# Fitting a nanobody to an ATP synthase subunit

An aspartate sits on a strand of the target, just along from a leucine, offering a negative charge beside a greasy surface. The target is the ATP synthase F1 complex delta/epsilon subunit N-terminal domain-containing protein from unclassified Candidatus Bipolaricaulota. All structures and binding outcomes here are computed predictions, not measurements.

Target: MDVRLIAADREVFSGEAKALYARGVEGWFGILPGHAPAAFALEDAPLRVVTDSGERTFQVKAGVVHVRRDGVVILADEVSQGA

Starting nanobody: QVQLVESGGGLVQAGGSLRLSCAASGRTSSLYIMGWFRQAQGKEREFVATIILSVDISYYTNSVKGRFTISRDDATNTVYLQMNSLKPEDTAIYYCAAGPKLTIRLLGQPGFYDYWGQGTQVTVSS

Numbering runs sequentially along each chain, without an antibody scheme. Mutated residues belong to the nanobody, and their contact partners to the target. Each design modifies the incumbent, the best sequence so far.

## Design 1

What do Ser54 to Asp, Val55 to Glu and Ile104 to Val do to predicted affinity? They reduce it. Originally, CDR2's Ser54 grazes Arg4 and Ile6, Val55 rests on Val73, and CDR3's Ile104 covers Leu75. The variant has no reliable pose, so added charge near hydrophobic residues is only a suspect.

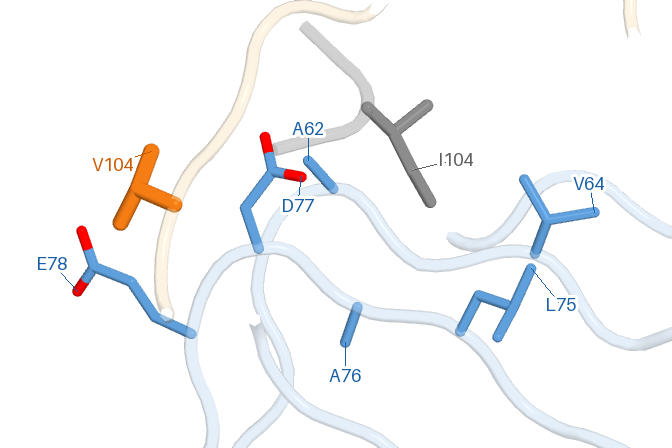
Ile104 to Val near Val64, Leu75 and Asp77, overlaid on the earlier pose, with the old side chain gray, the new orange and target residues blue. These views use one predicted model apiece and draw its polar contacts as dashes; some don't hold up in repeat predictions, and the text doesn't count them.

## Design 2

With Tyr59 to Val, Ile104 to Leu and Arg105 to Phe, would predicted binding suffer? Yes. Valine cannot reproduce Tyr59's hydrogen bond to His66, nor phenylalanine Arg105's salt bridges to Asp44 and Asp77. Without a trustworthy pose, blame cannot be divided among the mutations.

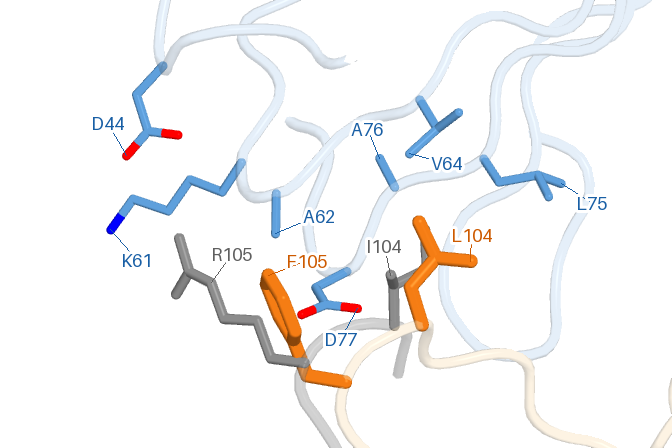
Ile104 to Leu and Arg105 to Phe near Asp44, Leu75 and Asp77.

## Design 3

Which is predicted to bind more strongly, Thr103 to Ser or the incumbent? The variant, by far, and it takes over. In CDR3, threonine merely leans on Asp77, whereas serine hydrogen-bonds to it. Ile104 also reaches Val64. Shedding a methyl group may let the loop settle more comfortably.

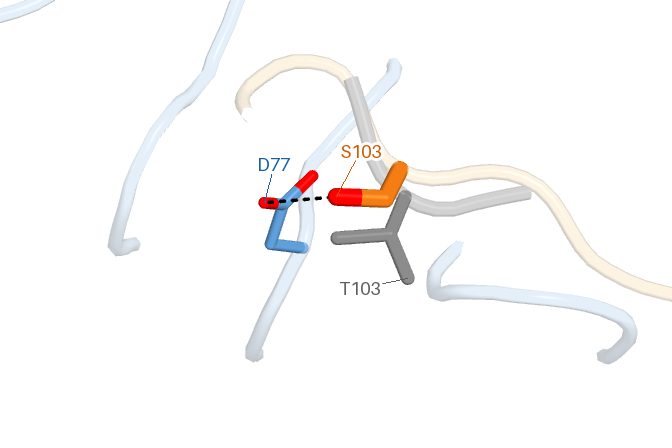
Thr103 to Ser beside Asp77.

## Design 4

How does Lys101 to Arg compare in predicted binding? About the same, so lysine stays. This CDR3 lysine lies against Asp9, while arginine keeps the positive charge but only brushes it.

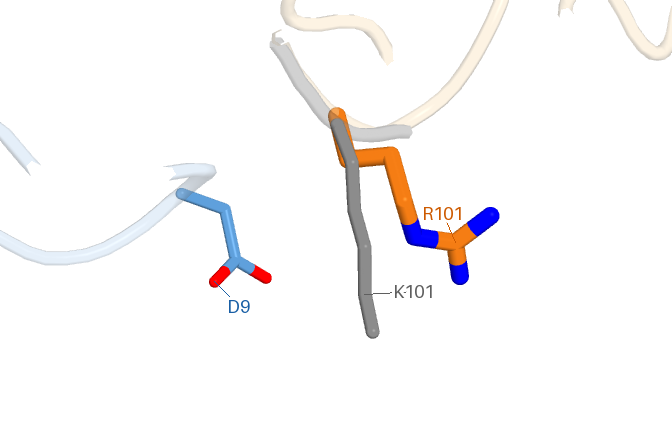
Lys101 to Arg beside Asp9.

## Design 5

True or false: Tyr32 to Ala, Lys101 to Tyr and Ser103 to Ala together weaken predicted binding? True, greatly. They remove a CDR1 ring touching Ile6 and Asp9, a positive charge beside Asp9, and the hydroxyl bonded to Asp77. No credible pose emerges to separate their effects.

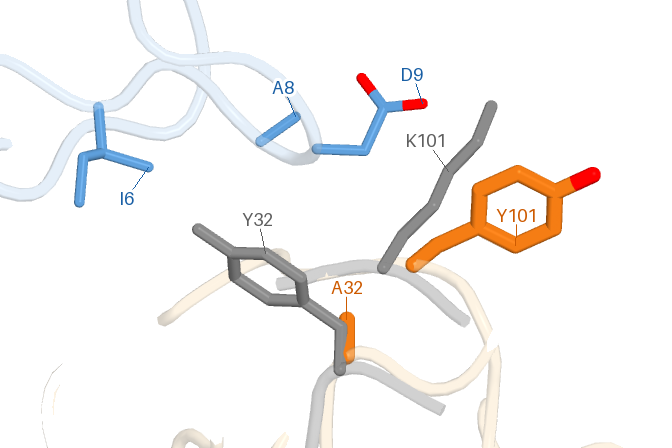
Tyr32 to Ala and Lys101 to Tyr near Ile6, Ala8 and Asp9.

## Design 6

Do Ile52 to Leu, Leu102 to Phe and Ser103 to Lys improve or spoil predicted binding? They spoil it. Leu52 sits more firmly on Leu75, and Phe102 adds Ile6 and Ala7 to its partners. However, Lys103 touches Asp77 without serine's hydrogen bond, and Tyr59 stops packing against His66. These losses may outweigh the gains.

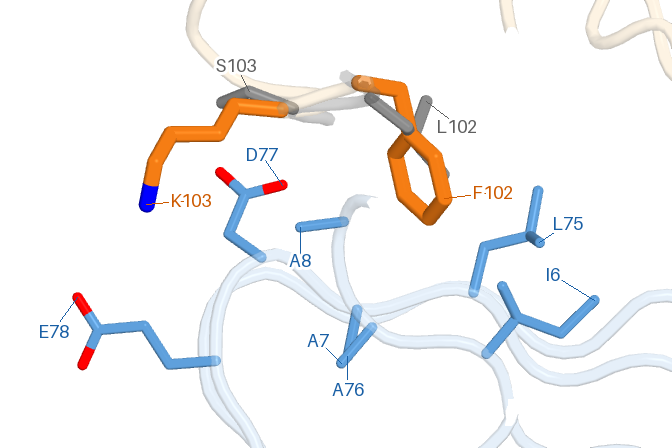
Leu102 to Phe and Ser103 to Lys near Ile6, Ala8, Leu75 and Asp77.

## Design 7

What happens to predicted affinity with Tyr32 to Ser, Val55 to Leu and Arg105 to Leu? It falls. Ser32 loses Ile6 and Asp9, Leu55 trades Val73 for Ile6 and Leu75, and Leu105 gives up Ala62. Tyr59 and Leu102 also lose packing, suggesting a generally looser fit.

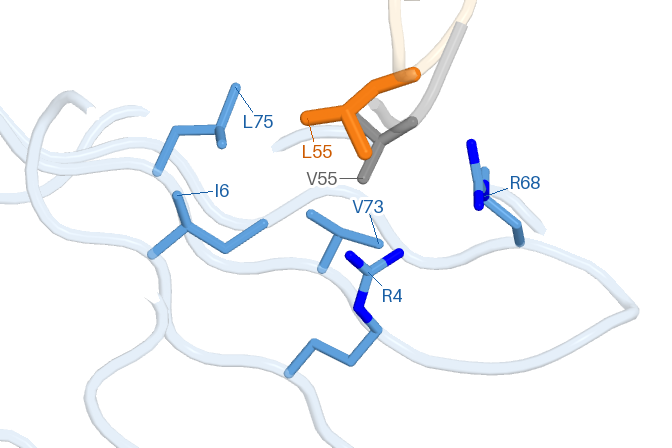
Val55 to Leu among Ile6, Arg68, Val73 and Leu75.

## Design 8

Would Arg105 to Trp hurt predicted binding? Yes, severely. This CDR3 arginine lies against Ala62 and bonds through its backbone to Asp77, while tryptophan yields no dependable pose. A flexible, positive side chain probably suits these acidic surroundings better than a hydrophobic one.

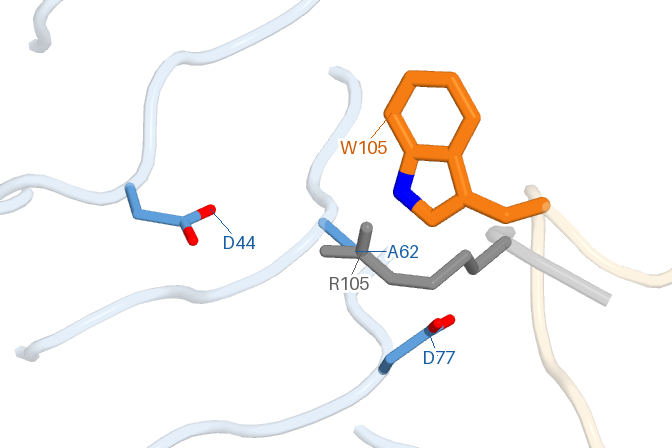
Arg105 to Trp near Asp44, Ala62 and Asp77.

## Design 9

How does a design with Tyr32 to Arg, Pro100 to Leu and Leu107 to Met rank against the incumbent? It is predicted to be stronger and becomes the incumbent. Arg32 gives up Ile6 but hydrogen-bonds to Asp9's backbone. Position 100 still skims Asp9, and 107 makes no lasting contact. Lys101 gains Ala8, while Leu102 loses Leu75. No single mutation can claim the credit.

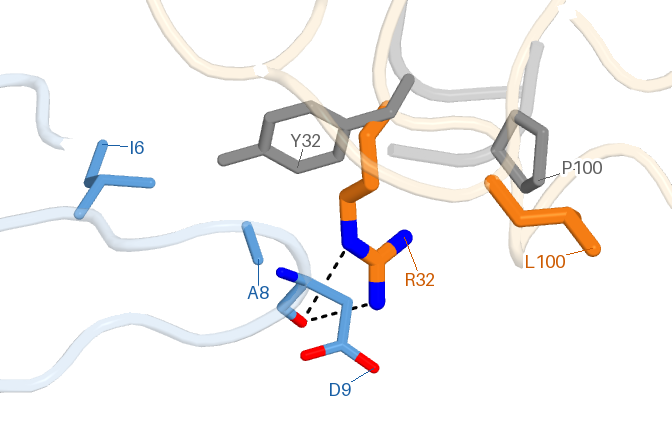
Tyr32 to Arg and Pro100 to Leu near Ile6, Ala8 and Asp9.

## Design 10

How does Leu102 to Phe alone compare? It is predicted to bind more tightly and is carried forward. Leucine packs only against Ala8. The ring spans Ile6, Ala7, Ala8 and Leu75, keeping the backbone hydrogen bond with Ala8, although Tyr59 leaves Leu75. Broader hydrophobic coverage likely helps, suggesting that the other mutations sank design 6.

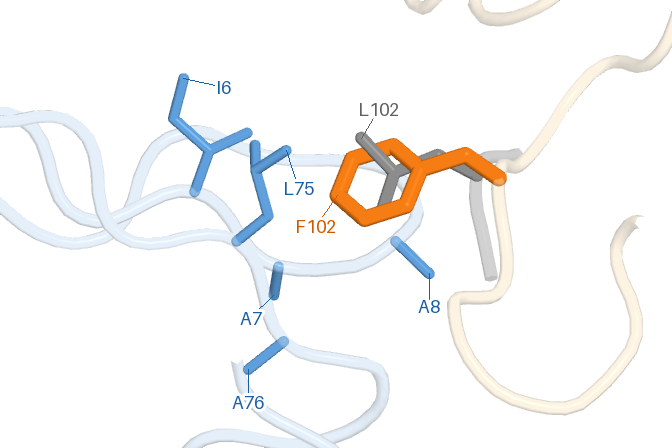
Leu102 to Phe against Ile6, Ala7, Ala8 and Leu75.

## Design 11

True or false: Ile52 to Val, Ile57 to Tyr and Phe102 to Tyr lower predicted affinity? True, sharply. All three original residues touch Leu75, and Ile57 also meets His66 and Val73. Added bulk or hydroxyls may disturb this cluster, but the pose is too uncertain to tell.

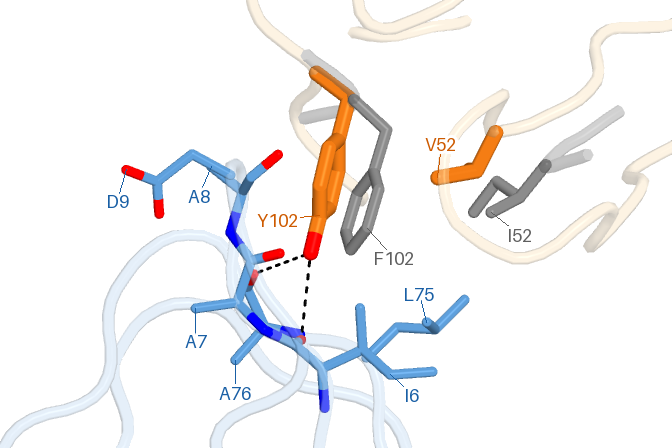
Phe102 to Tyr and Ile52 to Val near Ile6, Ala8 and Leu75.

## Design 12

Does Val55 to Arg help or harm predicted binding? It harms it badly, leaving no convincing pose. Valine rests on Val73 while its backbone bonds to Arg68. Arginine plausibly fits poorly here, bringing length and positive charge near the target's Arg4 and Arg68.

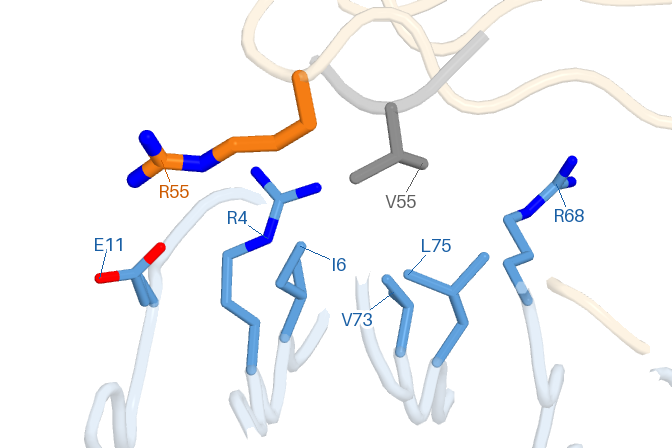
Val55 to Arg near Arg4, Arg68 and Val73.

## Design 13

What does Ser30 to Arg do to predicted affinity? Essentially nothing, and serine stays. Neither residue at this CDR1 position keeps in touch with the target.

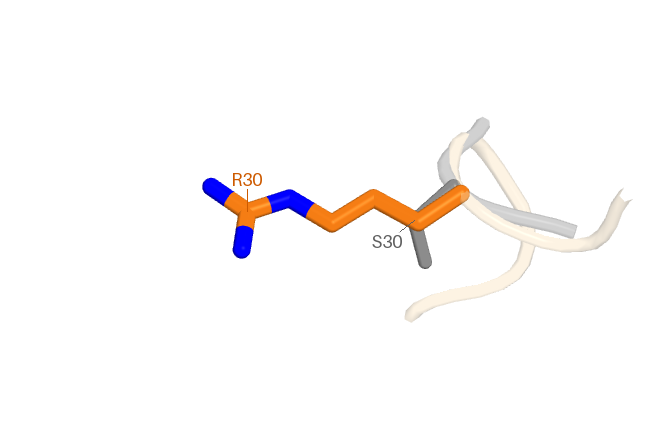
Ser30 to Arg, with no target residue close enough to draw.

## Design 14

Would predicted binding suffer from Val55 to Ala, Ser103 to Arg and Ile104 to Val? Yes. Ala55 loses Val73, Arg103 hardly reaches Asp77, and Arg105's backbone bond to Asp77 disappears. Val104 adds Ala76, and new hydrogen bonds link Ser54 to Arg4 and Arg105 to Leu42 and Gly63, but these apparently fail to compensate.

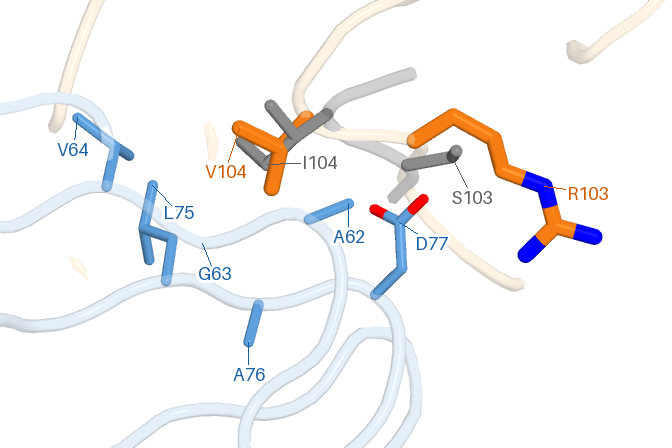
Ile104 to Val and Ser103 to Arg near Val64, Leu75 and Asp77.

## Design 15

Which is predicted to bind more strongly, the incumbent or a design with Arg32 to Tyr, Phe102 to Leu and Ser103 to Thr? The incumbent. Leu102 loses Ala7 and Leu75, a plausible cost. Tyr32 bonds to Asp9's backbone, which Arg32 now only grazes. Thr103 also bonds to Asp77 here, so that bond alone may not explain serine's earlier advantage.

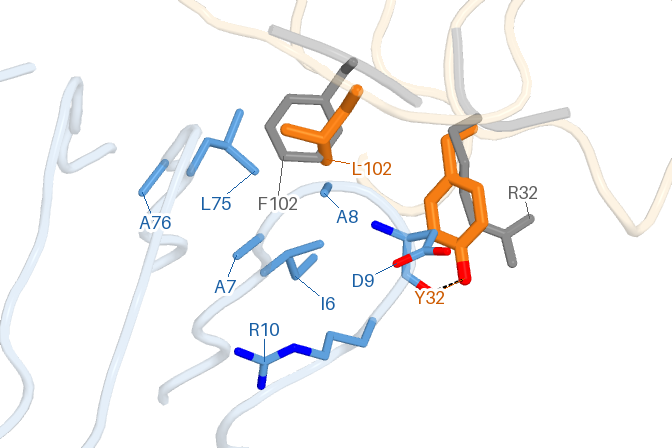
Phe102 to Leu and Arg32 to Tyr near Ile6, Ala8, Asp9 and Leu75.

## Design 16

How does a design with Tyr59 to Glu, Phe102 to Leu and Ile104 to Glu compare? Its predicted binding is much weaker. Glu59 abandons His66, Leu102 retains only Ala8, and Glu104 bonds to His66 but loses Leu75 and its backbone bond to Asp77. Ile52 and Ile57 also leave Leu75. Uncovering that leucine probably outweighs a salt bridge gained between Arg105 and Asp77.

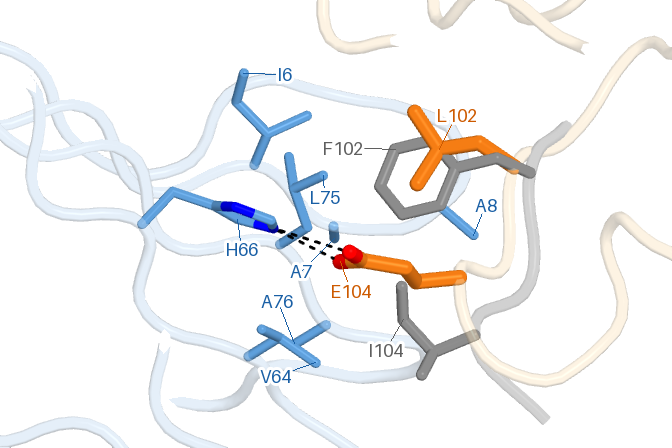
Phe102 to Leu and Ile104 to Glu near Ala8, Val64, His66 and Leu75.

## Design 17

True or false: Ile52 to Val alone weakens predicted binding? False; it is roughly equal, and isoleucine stays. Valine still touches Leu75, and Tyr59 regains that contact. This points to the tyrosine mutations as the likelier trouble in design 11.

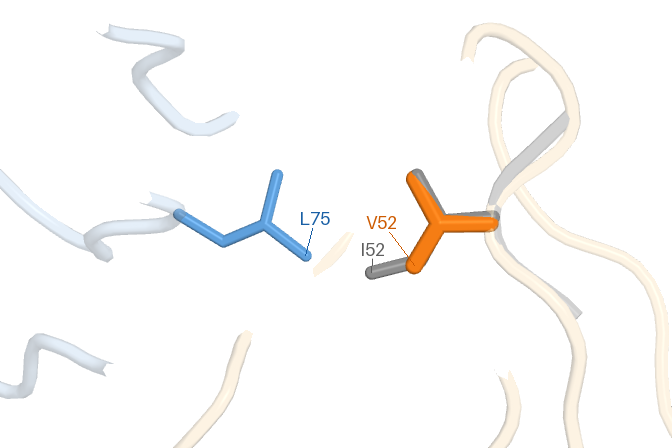
Ile52 to Val beside Leu75.

## Design 18

Does Leu106 to Arg improve or spoil predicted binding? Seemingly neither, so leucine remains. This CDR3 position has no persistent target contact with either side chain.

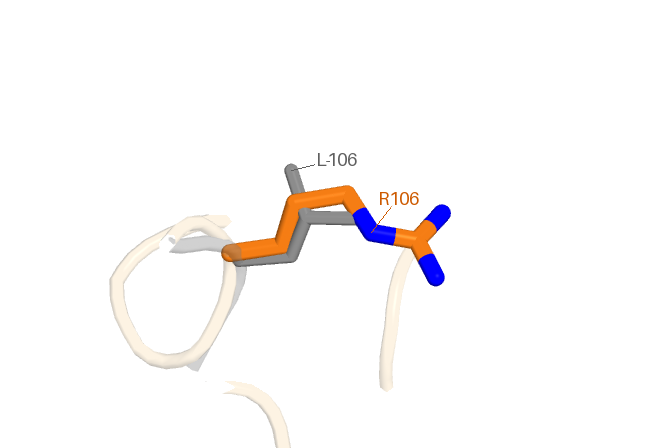
Leu106 to Arg, with no target residue near enough to show.

## What the target wants

Design 10 is the overall best, with a confidently modelled interface and far better predicted binding than the start. It carries Tyr32 to Arg, Pro100 to Leu, Leu102 to Phe, Thr103 to Ser and Leu107 to Met.

Final nanobody: QVQLVESGGGLVQAGGSLRLSCAASGRTSSLRIMGWFRQAQGKEREFVATIILSVDISYYTNSVKGRFTISRDDATNTVYLQMNSLKPEDTAIYYCAAGLKFSIRLMGQPGFYDYWGQGTQVTVSS

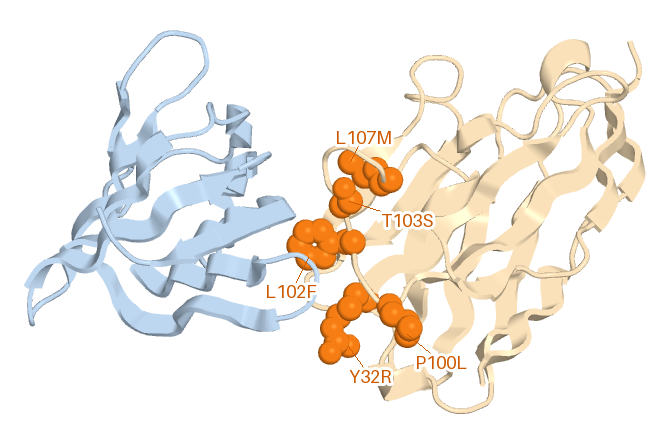
The final complex, with the target pale blue, the nanobody pale orange and mutated side chains as orange spheres.

The predictions favor hydrophobic cover over the target's Leu75, supplied by the nanobody's Ile57, Phe102, Ile104 and either isoleucine or valine at 52. The clearest individual gains are phenylalanine at 102, reaching across to Ile6 through Ala8, and a small serine at 103, bonding to Asp77. They also favor keeping Val55 against Val73, Tyr59 bonded to His66, lysine or arginine at 101 beside Asp9, and Arg105 by Ala62, with the backbones of 104 and 105 holding Asp77.

The mutations most clearly disfavored are arginine at 55 and tryptophan at 105. Acids at 55, 59 or 104 and long basic residues at 103 also look unwise, though they appear only in combinations. Arginine at the noncontacting positions 30 and 106 offers no predicted gain.